Designing a nanobody against a sigma-70 family factor

Our target was an RNA polymerase sigma factor of the sigma-70 family, or possibly one domain of it. Such proteins direct bacterial RNA polymerase to promoters.

The target sequence: MYVIDNEQYTILKETAAKFIPAEDLDDLVHEVFLQLYESPEKLKKLIKNNNLKWYFIRTCKNNYYSKTSKYHYKYRRLHKEITFTNDLMRYNFVLKTEKIYFIKDSELINKLLEELYWYDRELFKLYVLGDNDGKSYTYSSLSKKTKISRMNIYITIKKVKKHIKNRLKEIRNGL

The starting nanobody: DVQLVESGGGLVQPGGSLRLSCAASESSLSDYIMAWYRQGPGEQRELVAVIFVEGIALYADSVKGRFTISRDNAKNMVYLLMSNLRPEDTAVYYCNRLYGGPWGQGTQVTVSS

Co-folded model of the target and the binder:
């Protein structure tokens, strides 16, 4: 229920783009969304009170301009040494947008991905994990890199998320 | 009208190698996502490899580590290098754009002892 959909994501990102340089925008936006999803009760309150946009923009500014911010330490210090840990975090960030509960086990995530048609799986992995440098893509940056339309990327990513959501529901309910 | 011509197929023993070529004569391939497909006897055509415009390549599990897709934009060519071939790789191989239209005649690859 308290999910930031693609339209809200785009609006918030475009608003942040007015204040954050393009080269830092995607990483910062992802980090702030991760922070919001780690506090679901705060997210619910922000949506109900119509304060999400103001909070998001303020948080982006604070994280961007603070040298001790979580954004600077997380992405600068840990990126190189914790690619495997970042993979799990990146999967969890993407899966939270479908109201999927935190996945504790990377083996389970990999098992569910192996159930998919290989092209959908590999494109999803490219989107979430990035290429050789480990930098994640946005729909726009992956579209530019691959020449796949943003819509086709969205459709593929949505199909994968739905598969994972349904399978986790079946596993939890004994189905 | 763009026509794609596949070539380089043939009869090869298991463990052997072949390089398939895909040529276009009248339109540049450099702006398109290109792919190789194959169709075995009595089977549906399946996607086996994709190469994106900037060179990222993805592979089906059945060929990963054995096949390499590549492109040479200057020659307007796409290639599929097949190594360590197996009898199950026997198929007619086609190139096309990913999400593309009309199919060419393909090139037959037969892996048999």
């Amino acid at each position: 229920m308290y999910v930031i959909d693609n339209e809200q994501y785009t609006i918030l990102k475009e608003t942040a783009a007015k204040f954050i340089p393009a080269e830092d925008l995607d990483d910062l936006v992802h980090e702030v969304f991760l922070q919001l999803y780690e506090s679901p009760e705060k997210l619910k309150k922000l949506i109900k009170n119509n304060n999400l946009k103001w909070y998001f923009i303020r948080t982006c500014k604070n994280n961007y301009y603070s040298k001790t911010s979580k954004y600077h330490y997380k992405y600068r210090r840990l990126h190189k040494e914790i690619t495997f840990t970042n993979d799990l975090m990146r999967y969890n960030f993407v899966l939270k947008t479908e109201k999927i509960y935190f996945i504790k086990d990377s083996e389970l995530i990999n098992k569910l991905l192996e159930e998919l048609y290989w092209y959908d799986r590999e494109l999803f992995k490219l989107y979430v994990l990035g290429d050789n440098d480990g930098k994640s893509y946005t729909y726009s940056s992956l579209s530019k890199k691959t020449k796949i339309s943003r819509m086709n990327i969205y459709i593929t990513i949505k199909k994968v998320k739905k598969h994972i959501k349904n399978r986790l529901k079946e596993i939890r309910n004994g189905l | 009208d763009v026509q794609l011509v596949e070539s380089g197929g043939g009869l090869v023993q298991p463990g052997g190698s072949l390089r398939l070529s895909c040529a276009a004569s009248e339109s540049s391939l450099s702006d398109y996502i290109m792919a190789w497909y194959r169709q075995g006897p009595g089977e549906q055509r399946e996607l086996v490899a994709v190469i994106f415009v900037e060179g990222i390549a993805l592979y089906a599990d059945s060929v990963k580590g054995r096949f390499t897709i590549s492109r040479d934009n200057a020659k307007n060519m796409v290639y599929l290098l097949m190594s360590n071939l197996r009898p199950e790789d026997t198929a007619v191989y086609y190139c096309n754009r990913l999400y593309g239209g009309p199919w060419g005649q393909g090139t037959q690859v037969t892996v048999s002892s």

The site included the target's helical residues Trp118, Tyr119, Arg121, Glu122, Leu126, Lys145 and Thr146, and a loop running through Lys147, Ile148 and Ser149. Numbering is sequential along each chain and follows no antibody scheme. Every structure and binding effect here came from computation, and none was measured. Each round mutated the baseline, meaning the best design so far, and was compared with it.

1. Here's the takeaway for F52H and L58I: predicted binding deteriorated sharply. In the binder's CDR2, Phe52 had rested against the target's Thr146 and Ile148, and Leu58 against Tyr119 and Glu122. The variant had no reliable pose, but a more polar ring and a shifted branch may have fitted those surfaces poorly.

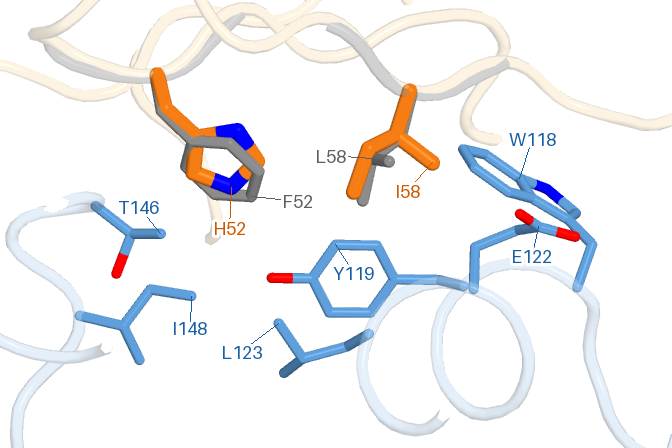
F52H and L58I laid onto the earlier pose near target Tyr119, Glu122, Thr146 and Ile148, with old side chains gray, new ones orange and target residues blue. Only one of the repeated predictions is pictured each time, with dashes for its possible hydrogen bonds; the text counts only contacts that most of the models share.

2. Introducing V50L and V53W into the binder greatly lowered its predicted affinity. These CDR2 valines had touched the target's Tyr119 and Lys147, respectively. Both replacements were larger, so crowding was plausible, though no trustworthy complex emerged to show it.

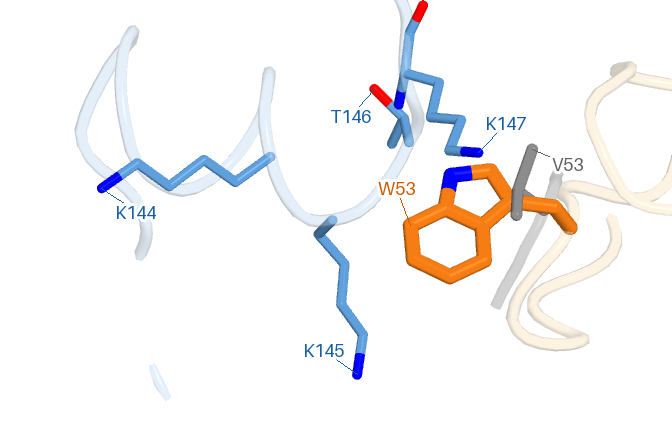
V53W beside target Lys144, Lys145, Thr146 and Lys147.

3. The I56K and L98Q variant was expected to lose much of its affinity. Ile56 in CDR2 had lain against the target's Leu126 and Lys145, and Leu98 in CDR3 against Tyr119. The new pose was uncertain, but both mutations put polar groups into greasy contacts, and Lys56 may have repelled Lys145.

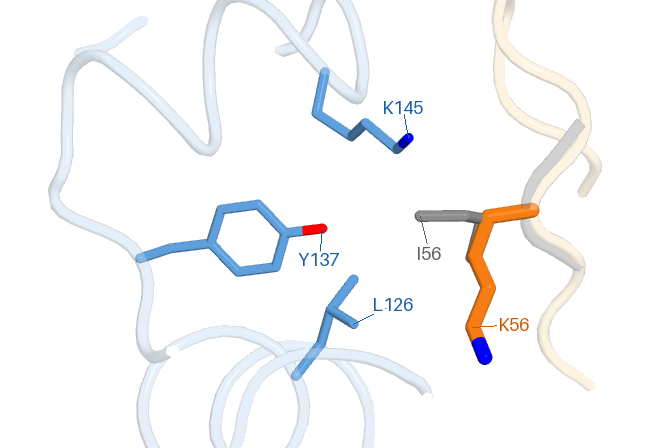
I56K laid onto the earlier pose near target Leu126, Tyr137 and Lys145.

4. Against the target, L58F and Y59L made for a better predicted binder, which became the baseline. Phe58 kept leucine's contacts with the target's Tyr119 and Glu122 and also reached Trp118, Leu123 and Leu126, while binder position 59 only grazed Trp118 before and after. Framework Leu47 lost its backbone hydrogen bond to Trp118 and its contact with Tyr119, and the binder's Asp61 no longer sat near the like-charged Glu122. The ring's broader hydrophobic packing was a likely explanation, though neither mutation was tested alone.

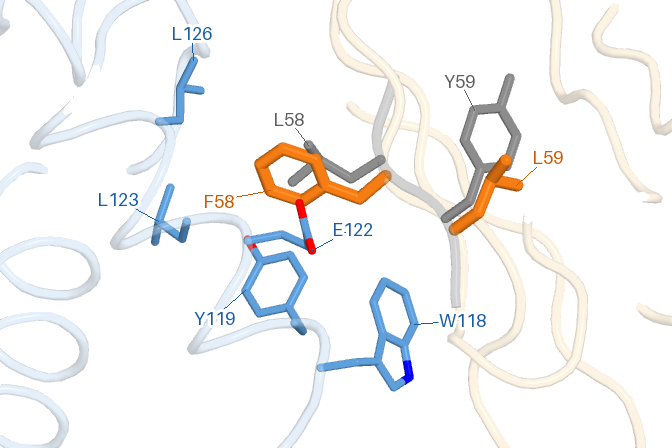
L58F and Y59L beside target Trp118, Tyr119, Glu122, Leu123 and Leu126.

5. In the presence of F52L and L98G, modelled binding appeared greatly diminished. Leu52 still touched the target's Thr146 but no longer reached Ile148, and Gly98, lacking a side chain, gave up the contact with Tyr119. Both changes apparently uncovered hydrophobic surface.

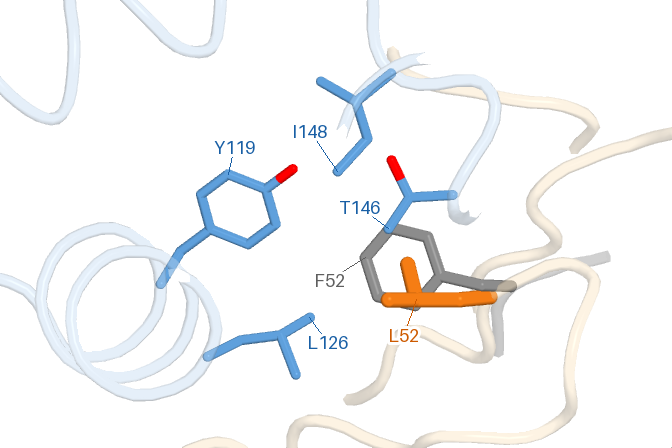
F52L near target Tyr119, Leu126, Thr146 and Ile148.

6. For I56W and Y99F, the takeaway was a steep fall in predicted binding. Tryptophan may have been too bulky for Ile56's place by the target's Leu126 and Lys145. In CDR3, phenylalanine removed the hydroxyl of Tyr99, which hydrogen-bonded to the target's Tyr119 in the baseline. Without a dependable pose, the cause stayed open.

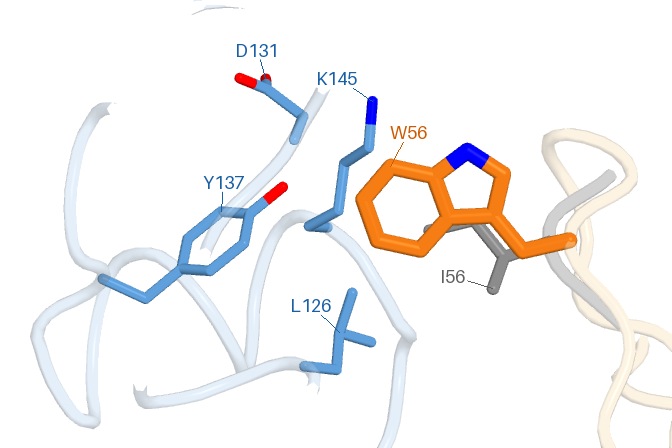
I56W near target Leu126, Asp131, Tyr137 and Lys145.

7. Introducing F58W and Y99H cut the computed affinity severely and left no credible pose. Tryptophan's larger ring may have overfilled the space Phe58 occupied between the target's Trp118 and Leu126. Histidine also shortened the binder side chain that had hydrogen-bonded to Tyr119.

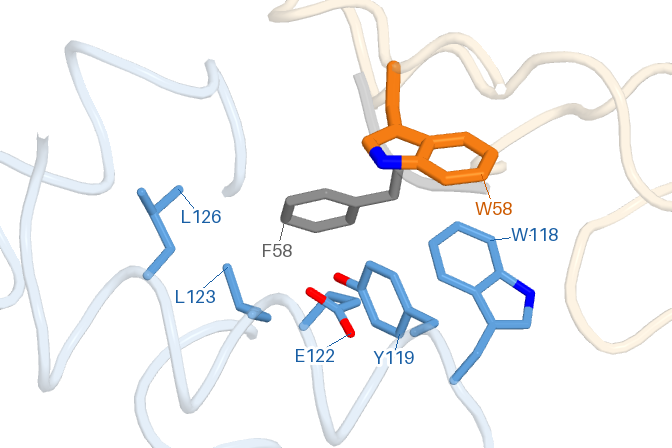
F58W among target Trp118, Tyr119, Glu122, Leu123 and Leu126.

8. The F52T and V53Y variant was predicted to lose affinity heavily. The binder gave up its ring over the target's Thr146 and Ile148 and gained one beside Lys147. The complex could not be placed with confidence, but threonine probably covered too little, and tyrosine may have been too large.

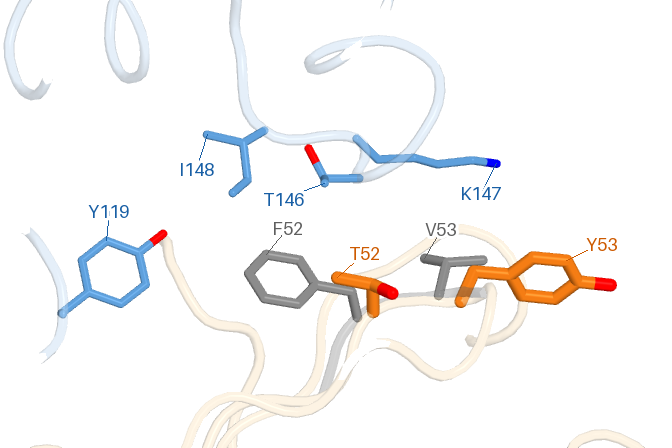
F52T and V53Y near target Tyr119, Thr146, Lys147 and Ile148.

9. Against the target, F52M and F58S made for a far worse binder in the prediction, with no settled pose. Flexible methionine replaced the flat ring on the target's Ile148, and small, polar serine replaced the one by Trp118 and Tyr119. Much hydrophobic packing was presumably lost.

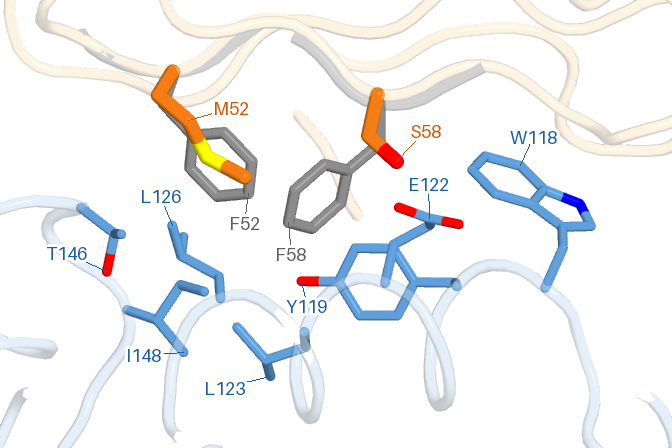
F52M and F58S laid onto the earlier pose near target Trp118, Tyr119, Leu126, Thr146 and Ile148.

10. With F52K and Y99L present, predicted binding appeared much weaker. Lysine brought a positive charge to Phe52's nonpolar contact with the target's Ile148, close to Lys145 and Lys147, and leucine could not hydrogen-bond to Tyr119. No convincing pose showed which mattered more.

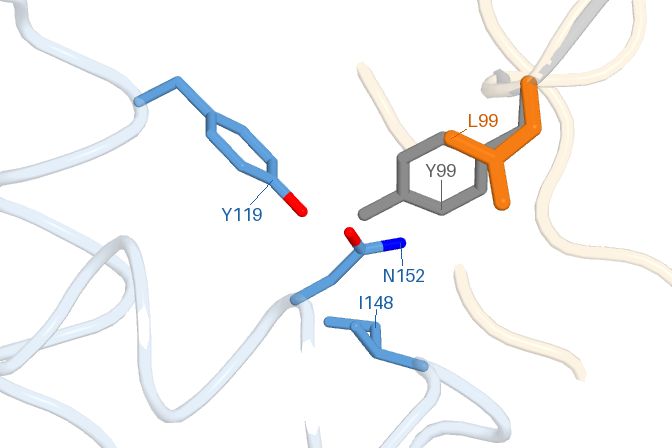
Y99L laid onto the earlier pose near target Tyr119, Ile148 and Asn152.

11. The takeaway for I56R and Y99V was that computed binding deteriorated badly. Like lysine earlier, Arg56 put a positive charge where isoleucine had met the target's Leu126 and Lys145, while Val99 dropped the hydrogen bond to Tyr119. Repulsion was possible, but the pose was too uncertain to tell.

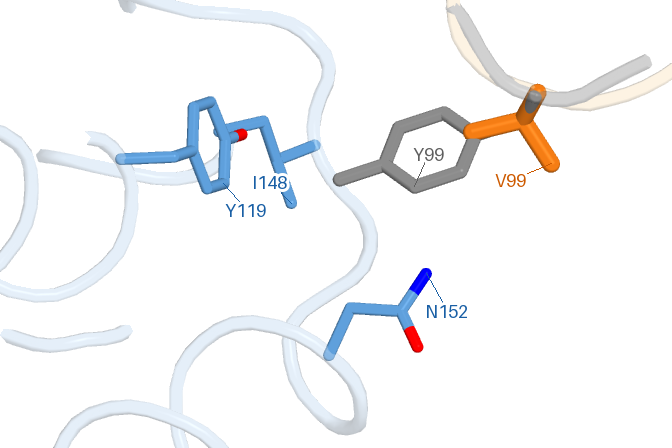
Y99V laid onto the earlier pose near target Tyr119, Ile148 and Asn152.

12. Introducing E54D and Y99M lowered the predicted affinity. In CDR2, the shorter Asp54 preserved glutamate's packing and salt bridge with the target's Lys145. Met99 lost the bond to Tyr119 and found no stable partner. The visible change was therefore at position 99, although a cost from aspartate could not be excluded.

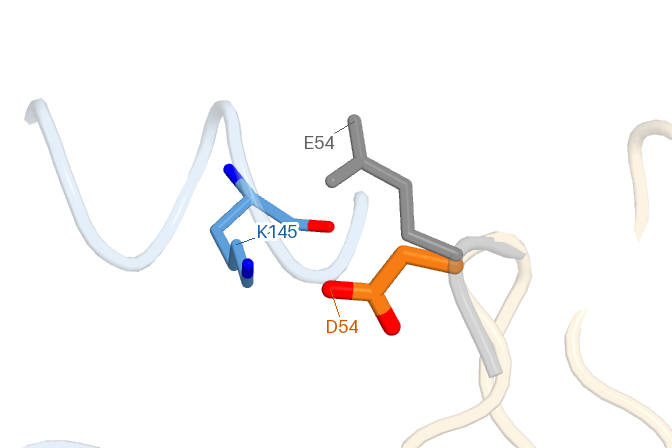
E54D beside target Lys145.

13. The E54R and F58T variant was expected to suffer a large loss of affinity. Arginine reversed the charge that had paired with the target's Lys145, and threonine removed the ring by Trp118 and Tyr119. Either could have explained why no reliable complex was found.

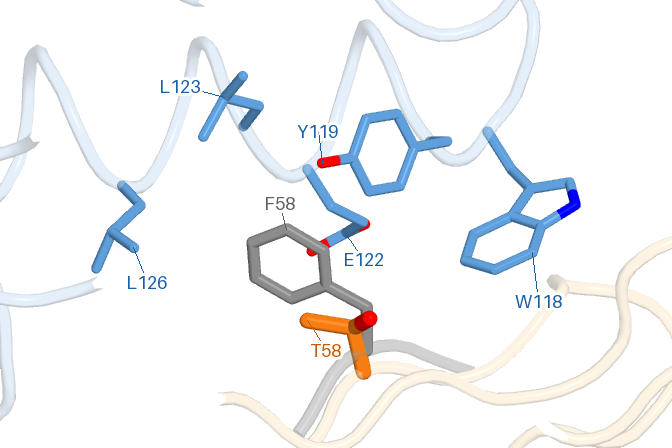
F58T laid onto the earlier pose among target Trp118, Tyr119, Glu122, Leu123 and Leu126.

14. Against the target, L98M and Y99E made for a better predicted binder, and both were carried forward. Met98 lay against the target's Tyr119 as leucine had. Glu99 lost the hydrogen bond to Tyr119 and only brushed Lys147, so that bond was evidently dispensable. A negative charge may have suited this lysine-rich stretch, but the contacts did not explain the gain.

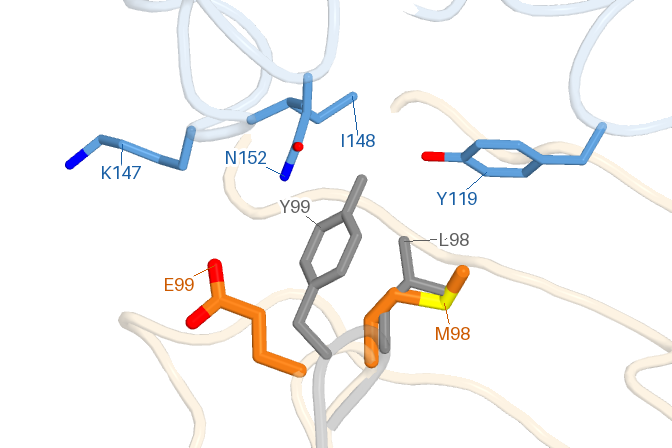
L98M and Y99E near target Tyr119, Lys147, Ile148 and Asn152.

15. In the presence of I33P and V53P, modelled binding appeared enhanced, and this variant became the baseline. Pro33 in CDR1 kept isoleucine's contacts with the target's Lys147 and Ile148, and Pro53 stayed on Lys147. The binder's Met98 and Glu99 now reached Ile148, and Leu47 regained Tyr119, while Phe52 lost a contact with that tyrosine. Proline restricts the backbone, so the pair may have steadied the loops in a closer fit.

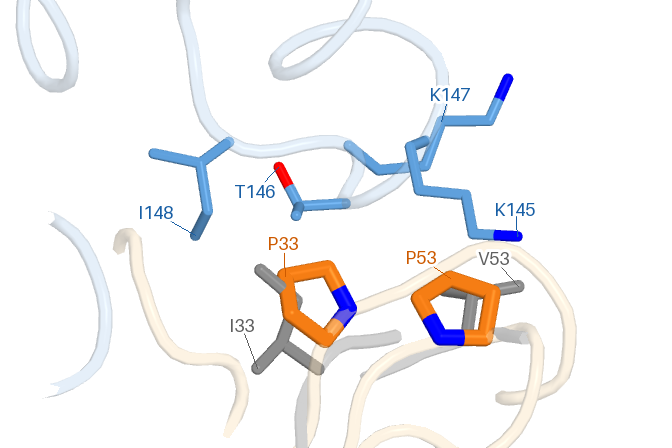
I33P and V53P beside target Lys145, Thr146, Lys147 and Ile148.

16. Here's the takeaway for V50I and F58Y: predicted binding worsened dramatically. Isoleucine added a carbon where Val50 met the target's Tyr119, and tyrosine added a hydroxyl to the ring by Leu123 and Leu126. The pose was unresolved, but these spaces may have had little room to spare.

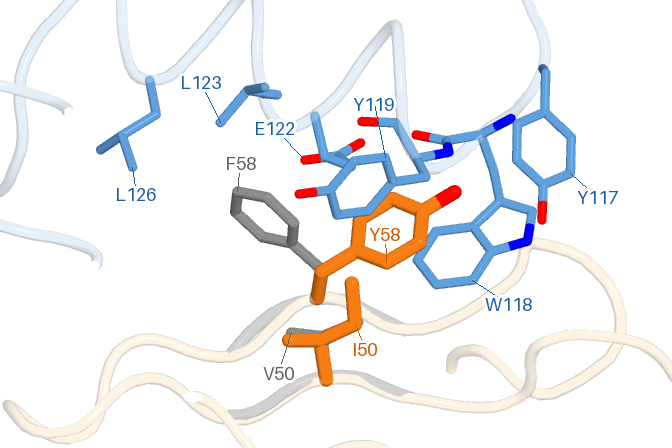
V50I and F58Y laid onto the earlier pose near target Trp118, Tyr119, Glu122, Leu123 and Leu126.

17. Introducing F52L and F58Y sharply reduced the computed affinity. Leu52 again held the target's Thr146 but missed Ile148, and Tyr58 retained only Glu122. The binder's Glu54, Ile56 and Met98 also lost packing on Lys145, Leu126 and Ile148, respectively. A smaller side chain and a hydroxyl that was hard to bury may together have loosened the interface.

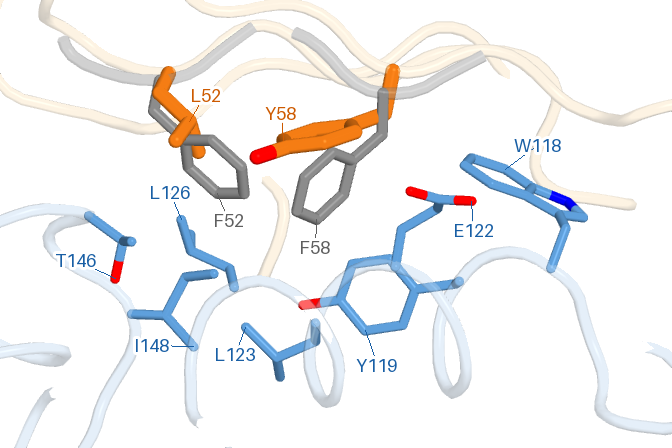
F52L and F58Y near target Trp118, Tyr119, Glu122, Leu126, Thr146 and Ile148.

18. The P33S and F52Q variant was predicted to lose a great deal of affinity, and it had no dependable pose. The binder's Pro33 and Phe52 had both covered the target's Ile148. Polar replacements probably suited that surface poorly, and serine also gave up proline's rigidity.

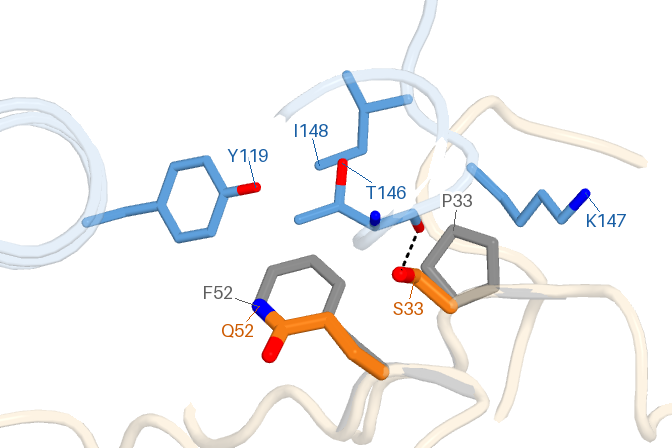
P33S and F52Q near target Tyr119, Thr146, Lys147 and Ile148.

The best design overall came from round 15 and carried I33P, V53P, L58F, Y59L, L98M and Y99E. It was predicted to bind far better than the starting nanobody, with a confidently modelled interface.

The final sequence: DVQLVESGGGLVQPGGSLRLSCAASESSLSDYPMAWYRQGPGEQRELVAVIFPEGIAFLADSVKGRFTISRDNAKNMVYLLMSNLRPEDTAVYYCNRMEGGPWGQGTQVTVSS

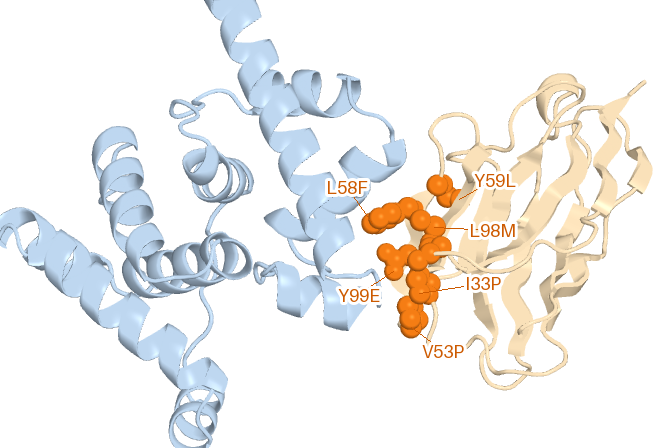
The whole final complex, with the target pale blue, the binder pale orange and the side chains that differ from the start as orange spheres.

So what did this target want? The predictions favored hydrophobic cover for two patches. On the helix bearing Trp118, Tyr119 and Leu126, the binder's Phe58 was flanked by Leu47, Val50, Ile56 and Ala60. Around the target's Thr146, Lys147 and Ile148, it used Phe52 and compact prolines at 33 and 53, with Met98 spanning Tyr119 and Ile148.

Polar contacts surrounded this core. The binder's Glu54, Asp61 and Lys64 formed salt bridges with the target's Lys145, Arg121 and Glu122, respectively. In the final model, its Glu99 hydrogen-bonded to Ser149 and Asn152.

The predictions favored keeping phenylalanine at 52 and 58, and avoiding extra bulk at 50, 53 and 56, positive charge near the target's Lys145, and glycine or glutamine at 98. Because mutations always came in pairs, each of these preferences remained an inference.